# Fitting a minibinder to an archaeal DUF86 protein

A surface that mixes exposed hydrophobic side chains with charged ones poses a double problem: a binder must cover the greasy parts without stranding the charges away from water. This archaeal DUF86 domain-containing protein offers such a site, formed by helices and a loop.

Target sequence: MRFNMKRKDQYSRKLEFIIDKISILPDNIEENIFYIDALFYRLQVSINVAMDVIAMLCKDLGITVRDDYSNIDDLESLNIFQKDLLKHLRRLNGLRNVLVHRYNKIEEERIIQEKKNFVDNLKKFVKDVEKVINERLQLSK

Starting binder, 77 residues: SALDVDLDALSFEELMAFFHALKDTEALKRSKRFRRRAKRAFRRRLRGATTENEVFLSSYALDVLQEIDDADDADDQ

Computed backbone of the complex, before any changes:
Amino acid sequence: MRFNMKRKDQYSRKLEFIIDKISILPDNIEENIFYIDALFYRLQVSINVAMDVIAMLCKDLGITVRDDYSNIDDLESLNIFQKDLLKHLRRLNGLRNVLVHRYNKIEEERIIQEKKNFVDNLKKFVKDVEKVINERLQLSK
Amino acid sequence: SALDVDLDALSFEELMAFFHALKDTEALKRSKRFRRRAKRAFRRRLRGATTENEVFLSSYALDVLQEIDDADDADDQ
Repeated sequence: MRFNMKRKDQYSRKLEFIIDKISILPDNIEENIFYIDALFYRLQVSINVAMDVIAMLCKDLGITVRDDYSNIDDLESLNIFQKDLLKHLRRLNGLRNVLVHRYNKIEEERIIQEKKNFVDNLKKFVKDVEKVINERLQLSK
Repeated sequence: SALDVDLDALSFEELMAFFHALKDTEALKRSKRFRRRAKRAFRRRLRGATTENEVFLSSYALDVLQEIDDADDADDQ
């Protein structure tokens, strides 16, 4: 597998984007519509970028890029990520519909209650991807 | 029109309500001048922020405005 510094920079920018969007989320969850909009926006864009990173990993590992769930399944078959992370990624991907359509208030309240878990799972994703990039995609070896 | 409002005269809550009403509109997408004014207003609120909520909401508004600018710049290519 060949990996160059431009490609590493592309990964780094996407991973930094995710961290930037989730690093300033406040602990207060009983906020007005402005807070709910801002929280859901930041989760939505972070999950979208995380799925883009998954697709980039598939391509760089020689896997045909498909839909997001299929890409996660294919990476799972390579055993390069912990199983718990991939379970969390599937759950995060499943939130995208609720975050966009916004007509299921019970699901919205669950997202607000669990926001710290989703943030922690995204942080773990960033860390684990950095490890895979460094260990599996190095060009100099 | 609504885009002529003096953003600096608004309270922070009024500024957020105004932004919330406009964020998905074609008027916001079409007016680069207004988006520059809005960015300036939210940057001032971010610099003067004394609460996590002000930081969070100002940063969110700036992110949305920048996303629109980036999409607009891509269309100019």

All structures and outcomes here come from prediction, and none has been measured.

Binder helix 1 lies against target Phe34 and Asp37. Binder helix 4 runs from the target's Ile24–Pro26 loop, past Tyr35 and Ala38, to Tyr41, Arg42 and Lys21. Each mutant is made from and compared with the current lead, initially the starting binder, and only favorable ones are carried forward.

## Y60E and D63Y

Together, Y60E and D63Y are computed to be strongly unfavorable. In the current lead, binder Tyr60 covers target Asp37, Ala38 and Tyr41, while binder Asp63 forms salt bridges with target Lys21 and Arg42. The mutant cannot be placed reliably, perhaps because it sets a carboxylate beside Asp37 and removes one from the basic pair.

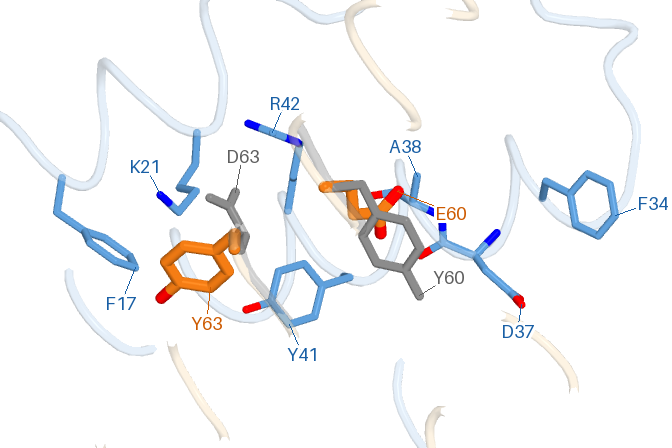
Y60E and D63Y overlaid on the earlier pose near target Lys21, Asp37, Tyr41 and Arg42, with old side chains gray, new ones orange and target residues blue. Dashes in these pictures mark polar contacts in a single prediction; the text counts only contacts that most of the models share.

## F56L, Y60R and E67V

The combination of F56L, Y60R and E67V is computed to be highly unfavorable. Binder Phe56 normally nestles between the target loop and Tyr35, Ala38, Leu39 and Arg42, and binder Glu67 hydrogen-bonds to target Tyr41. With two aromatic rings and that acceptor removed, no dependable complex emerges, and the blame cannot be divided.

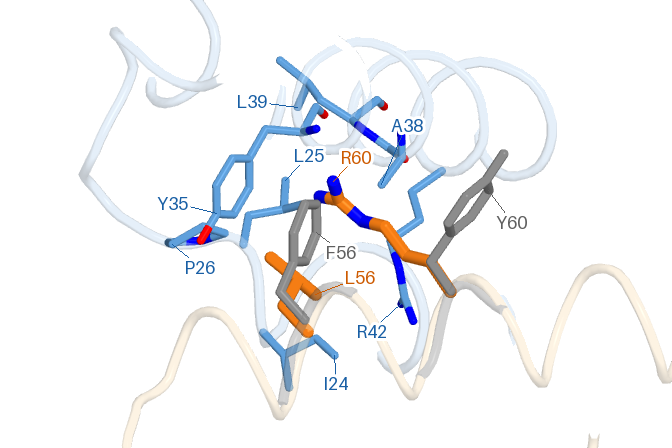
F56L and Y60R superimposed on the earlier pose, beside target Pro26, Tyr35, Ala38 and Arg42.

## K23I

K23I, in helix 1, is computed to be unfavorable. Binder Lys23 forms a salt bridge with target Asp37, whereas isoleucine finds no lasting partner. Binder Phe56 also loses touch with target Leu39, so the cost may reflect shifted packing as well as lost charge.

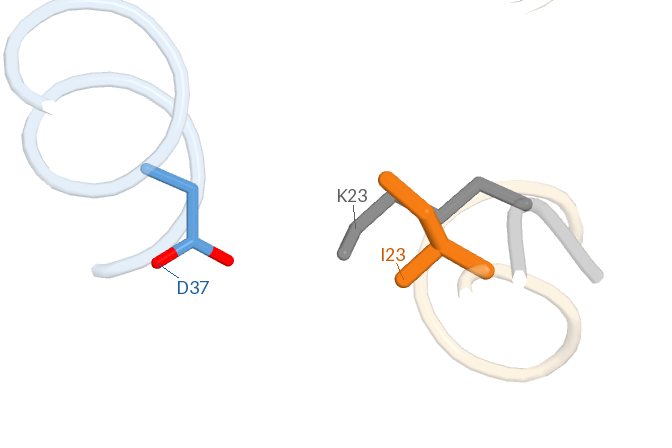
K23I beside target Asp37.

## M16V, H20Y and F56L

This mutant, carrying M16V, H20Y and F56L, is computed to be very unfavorable. Beforehand, binder Met16 and His20 rest on target Phe34, with the histidine also touching target Ile33 and hydrogen-bonding to Asp37. Afterward the binding mode is uncertain. Smaller side chains at binder positions 16 and 56 may leave gaps, but no mutation is isolated.

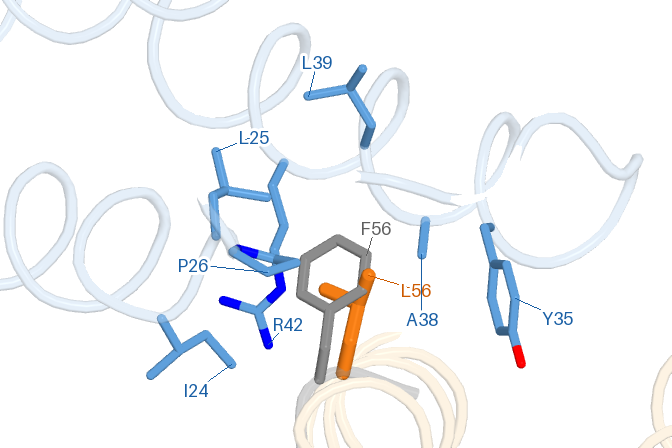
F56L among target Ile24, Pro26, Tyr35 and Leu39.

## E26P, R47A and N53G

E26P, R47A and N53G are computed to be favorable, and all three enter the current lead. Binder positions 26 and 47, in helices 2 and 3, make no persistent target contact in either form. In helix 4, Asn53 leans on target Tyr35, which glycine only grazes. Removing the side chain may relieve crowding, although the other mutations could also be responsible.

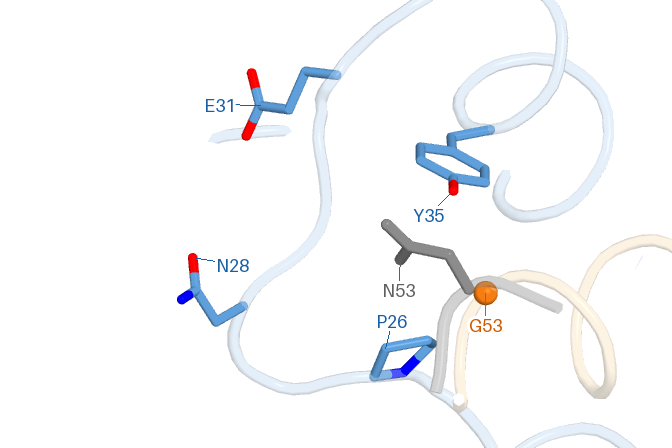
N53G near target Pro26, Asn28, Glu31 and Tyr35.

## M16L, F56M and L57G

Combining M16L, F56M and L57G is computed to be sharply unfavorable. Binder Leu57 ordinarily covers target Phe34 and Tyr35, next to the hollow occupied by binder Phe56. The mutant has no trustworthy placement. Glycine removes hydrophobic surface and tends to loosen helices, while flexible methionine may be a poor substitute for a rigid ring.

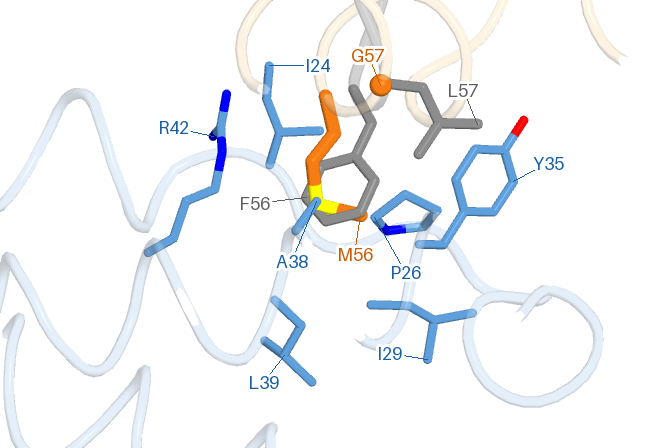
F56M and L57G with target Ile24, Pro26, Tyr35 and Ala38.

## F56I and L57I

The pair F56I and L57I is computed to be strongly unfavorable. The original residues pack against the target loop, Phe34 and Tyr35, but the isoleucines yield no reliable arrangement. Both positions remain hydrophobic, which suggests that side-chain size or shape matters too.

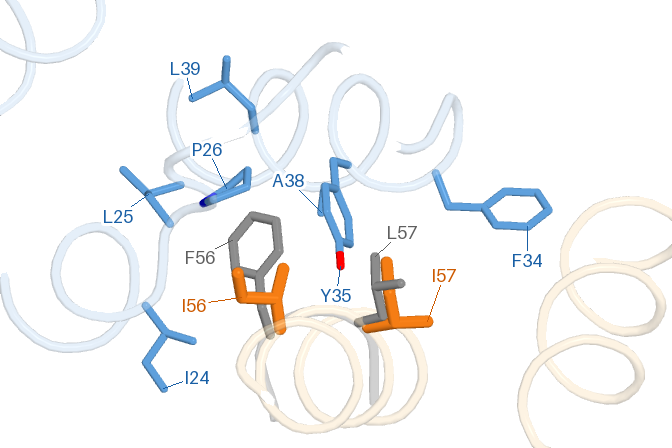
F56I and L57I facing target Pro26, Phe34, Tyr35 and Ala38.

## D70E and D75A

D70E with D75A is computed to be essentially neutral, so the current lead stays. Both sit toward the end of binder helix 4 and lack stable target contacts before and after, which is consistent with their tolerance.

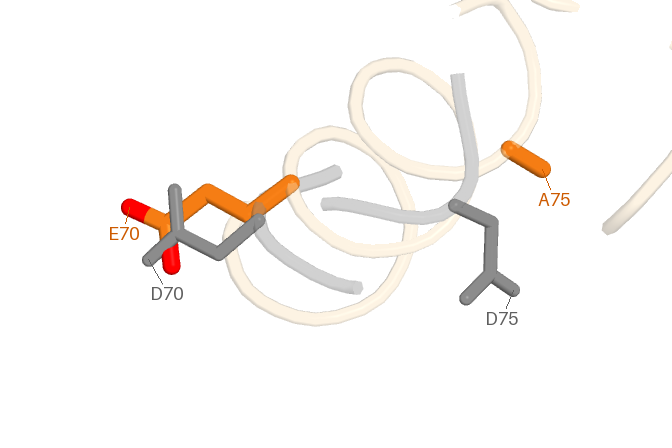
D70E and D75A, with no target residue near enough to draw.

## S59T

On its own, S59T is computed to be unfavorable. Binder Ser59, in helix 4, only brushes target Arg42, whereas threonine hydrogen-bonds to it. The contacts therefore do not explain the loss, though threonine's branching may suit this helical position poorly.

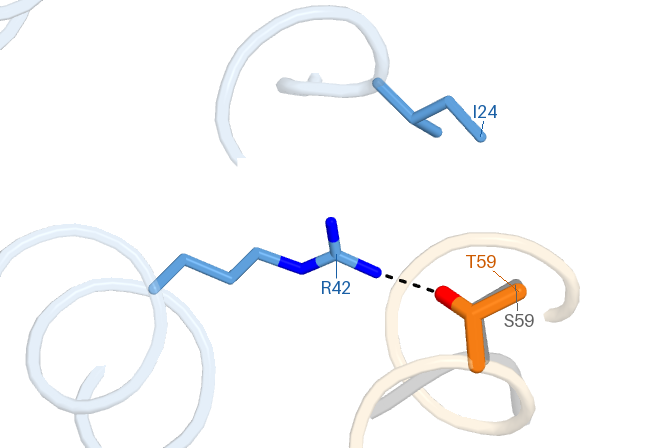
S59T near target Ile24 and Arg42.

## E52F, Y60F and V64Y

Introducing E52F, Y60F and V64Y into helix 4 is computed to be highly unfavorable. Binder Glu52 originally touches target Pro26, and binder Tyr60 and Val64 meet target Tyr41. The mutant's position is unresolved. Either added ring might crowd the interface, or the hydroxyl lost from Tyr60 might matter.

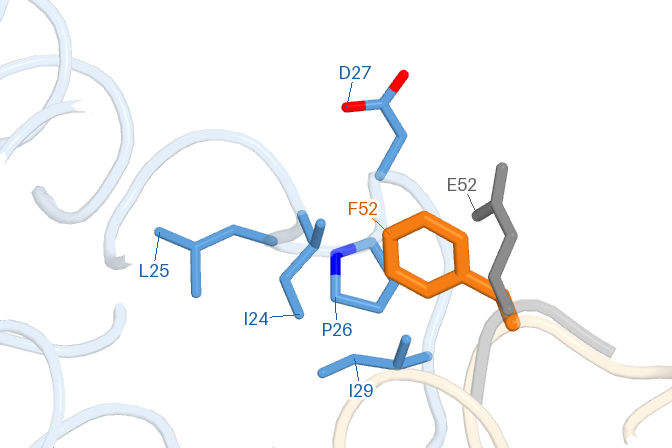
E52F laid onto the earlier pose, beside target Ile24, Pro26 and Asp27.

## S59H, Y60S and D63E

As a set, S59H, Y60S and D63E are computed to be very unfavorable. These binder positions face the target's Asp37–Arg42 stretch and Lys21, and no convincing complex survives their replacement. Serine cannot cover what tyrosine does, a plausible cause that remains entangled with the other mutations.

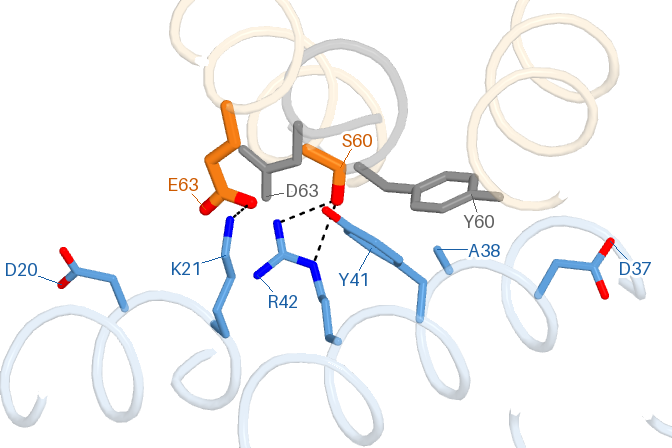
Y60S and D63E with target Lys21, Asp37, Tyr41 and Arg42.

## S1G and F12L

S1G and F12L are computed to be favorable, and this mutant becomes the current lead. Neither the binder's terminal residue nor position 12 in helix 1 holds a target contact, before or after. Elsewhere, binder Ala17, Glu52 and Phe56 gain packing against target Phe34, Ile24 and Ile29, respectively. Binder Phe56 leaves target Leu25, and the salt bridges from binder Lys23 to target Asp37 and binder Asp63 to target Arg42 disappear. The benefit appears indirect, perhaps a reseating of the helices.

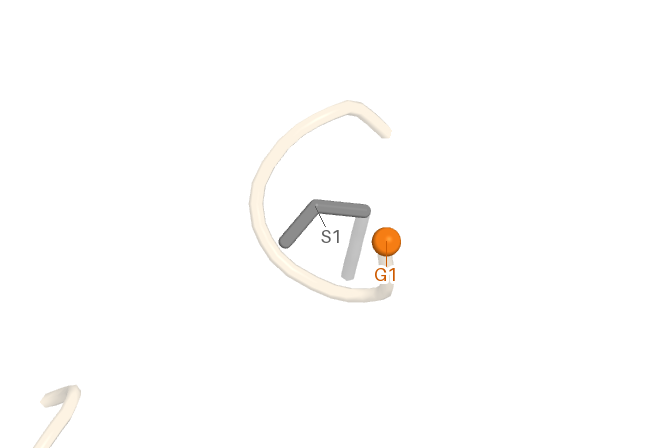
S1G, with no target residue within drawing distance.

## G1S, V55E and F56Q

The mutant bearing G1S, V55E and F56Q is computed to be strongly unfavorable. Binder position 1 remains uninvolved, while position 55 loses its packing on target Ile24. Binder Gln56 touches Ile24, hydrogen-bonds to its backbone and retains a backbone hydrogen bond with target Arg42, but abandons the rest of the hollow. The new polar bond probably cannot repay the lost hydrophobic burial.

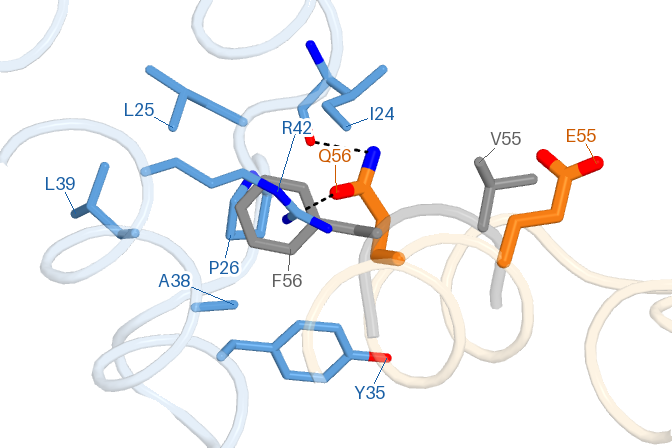
V55E and F56Q near target Ile24, Pro26, Tyr35 and Arg42.

## E13Q, F56L and E67K

Taken together, E13Q, F56L and E67K are computed to be sharply unfavorable. Binder Gln13, in helix 1, gains a hydrogen bond to target Asn32 and firmer contact with Phe34. However, binder Leu56 misses target Ile24, Ile29 and Leu39, and binder Lys67 merely skims target Tyr41, losing glutamate's hydrogen bond. The helix 4 losses seem to outweigh the gains.

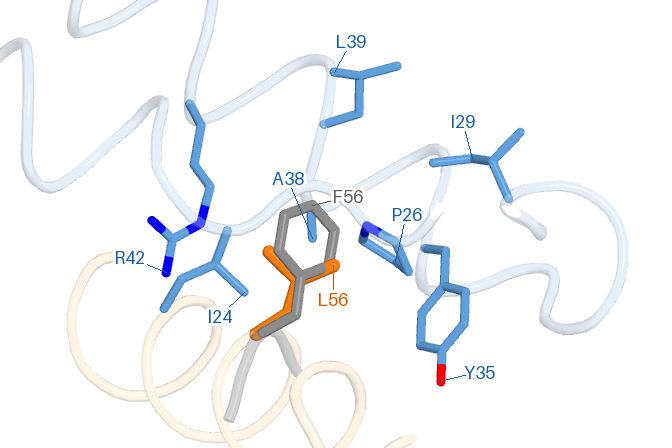
F56L amid target Ile24, Ile29, Tyr35 and Leu39.

## E52D, D63E and E67F

E52D, D63E and E67F are computed to be unfavorable. Binder Asp52 keeps target Ile24 and adds Pro26, and binder Glu63 preserves the salt bridge to target Lys21 and packing on Tyr41. Binder Phe67 and Val64, however, both disengage from Tyr41, making a looser hold on that ring the likeliest explanation.

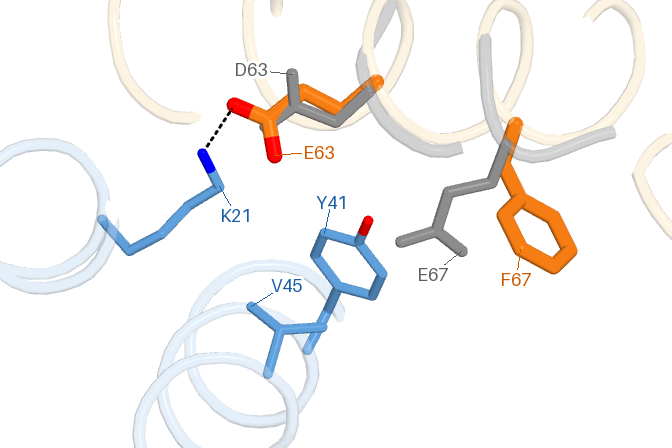
D63E and E67F beside target Lys21, Tyr41 and Val45.

## G53D

The single mutation G53D is computed to be highly unfavorable. Binder Gly53 scarcely meets target Pro26 and Tyr35, while aspartate packs against Tyr35 and hydrogen-bonds to it. Binder Phe56 regains target Leu25, and binder Asp63 regains target Arg42. In exchange, binder Ala17 and Glu52 lose their packing, and Phe56 its backbone hydrogen bond with Arg42. A side chain here may push the binder out of its preferred seating.

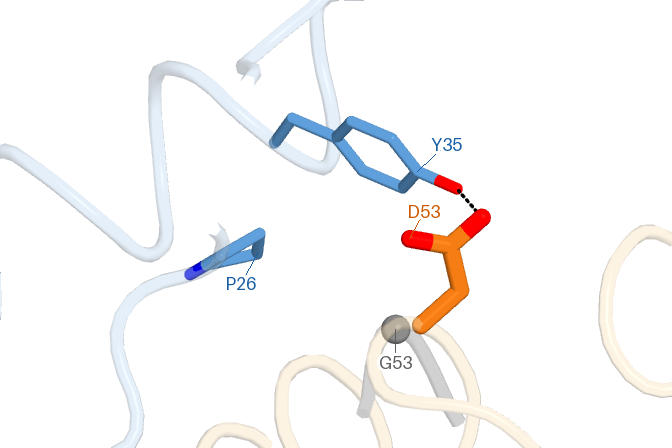
G53D next to target Pro26 and Tyr35.

## H20Y

Made alone, H20Y is computed to be favorable and joins the current lead. Like histidine, binder Tyr20 lies against target Phe34 and hydrogen-bonds to Asp37, while binder Ala17 loses contact with Phe34. The contacts show no obvious gain, though the larger ring may do the same job with better geometry. The earlier loss involving H20Y thus probably arises from M16V or F56L, although the background differs.

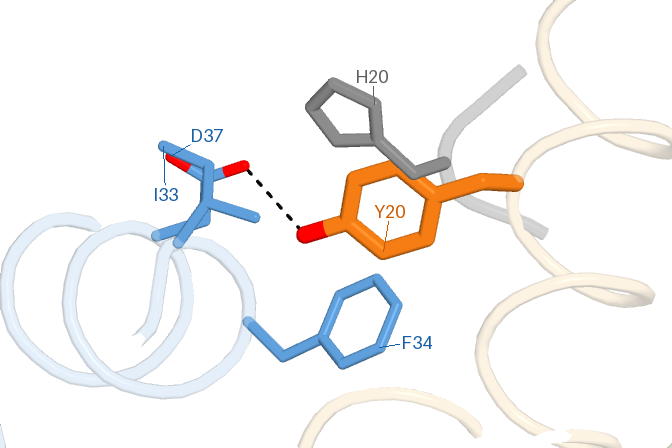
H20Y with target Ile33, Phe34 and Asp37.

## E13K and E52P

Pairing E13K with E52P is computed to be very unfavorable. Binder position 13 stays at the fringe of target Phe34, while Pro52 trades packing on target Ile24 for glancing contact with the loop. These modest changes hardly explain so large a loss. Proline may distort helix 4, or the more positive charge may matter.

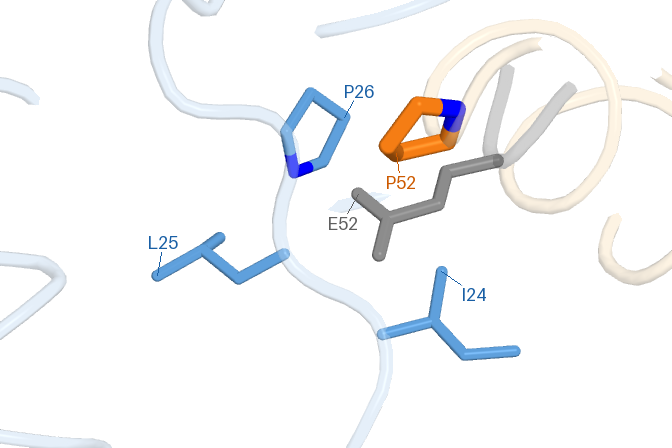
E52P alongside target Ile24, Leu25 and Pro26.

## G53E and L57I

G53E plus L57I is computed to be strongly unfavorable. Binder Ile57 retains target Phe34 and Tyr35, and binder Glu53 presses on target Pro26 and Tyr35, which glycine only grazes. The parallel with G53D suggests unwelcome bulk or charge at position 53, although isoleucine may contribute.

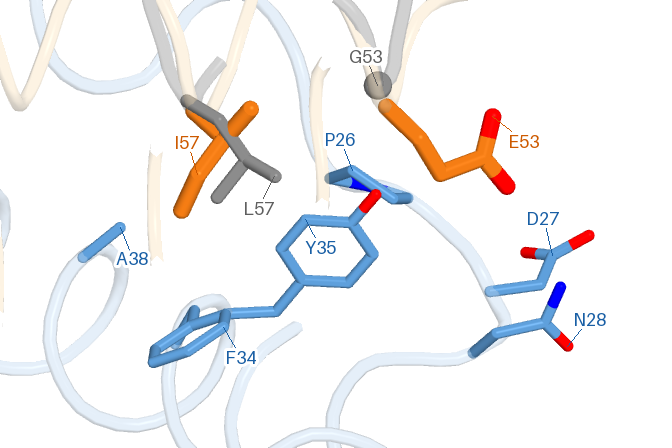
G53E and L57I near target Pro26, Phe34 and Tyr35.

## What this target asks of a binder

The best design is the lead obtained with H20Y. It carries S1G, F12L, H20Y, E26P, R47A and N53G, and is computed to be far more favorable than the start.

Final sequence: GALDVDLDALSLEELMAFFYALKDTPALKRSKRFRRRAKRAFRRRLAGATTEGEVFLSSYALDVLQEIDDADDADDQ

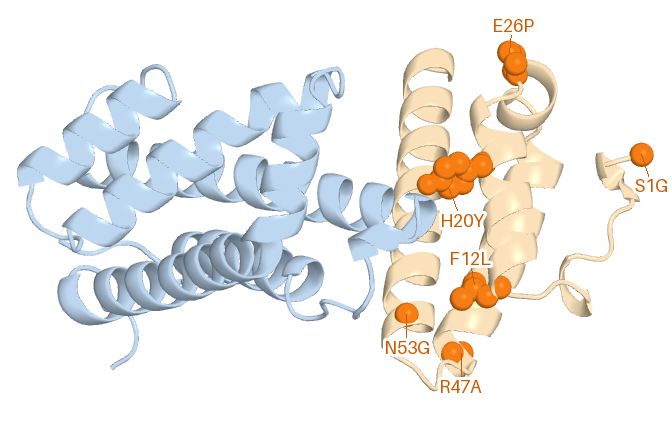
The final complex, with the target pale blue, the binder pale orange and side chains that differ from the start as orange spheres.

The predictions favor phenylalanine at binder position 56, reaching target Ile24, Pro26, Ile29, Tyr35, Ala38, Leu39 and Arg42. Every mutant replacing it fares much worse, though each has other mutations too. Around this anchor, binder Glu52 and Val55 cover target Ile24, while hydrophobic Met16 and Leu57 of the binder cover target Phe34. Tyrosine is preferred to histidine at binder position 20, where it serves both target Phe34 and Asp37.

Farther along helix 4, the modelled interface uses the binder's aromatic Tyr60 and acidic Asp63 and Glu67 to surround target Tyr41, with Asp63 also pairing with target Lys21. Small residues are favored at binder positions 53 and 59: glycine beside target Tyr35, and serine, which hydrogen-bonds to target Arg42 in the final model.

The predictions argue against removing the rings at binder positions 56 and 60, placing acids at 53, or putting threonine at 59. An added hydrogen bond is no assurance of better predicted binding, especially when surrounding packing is lost.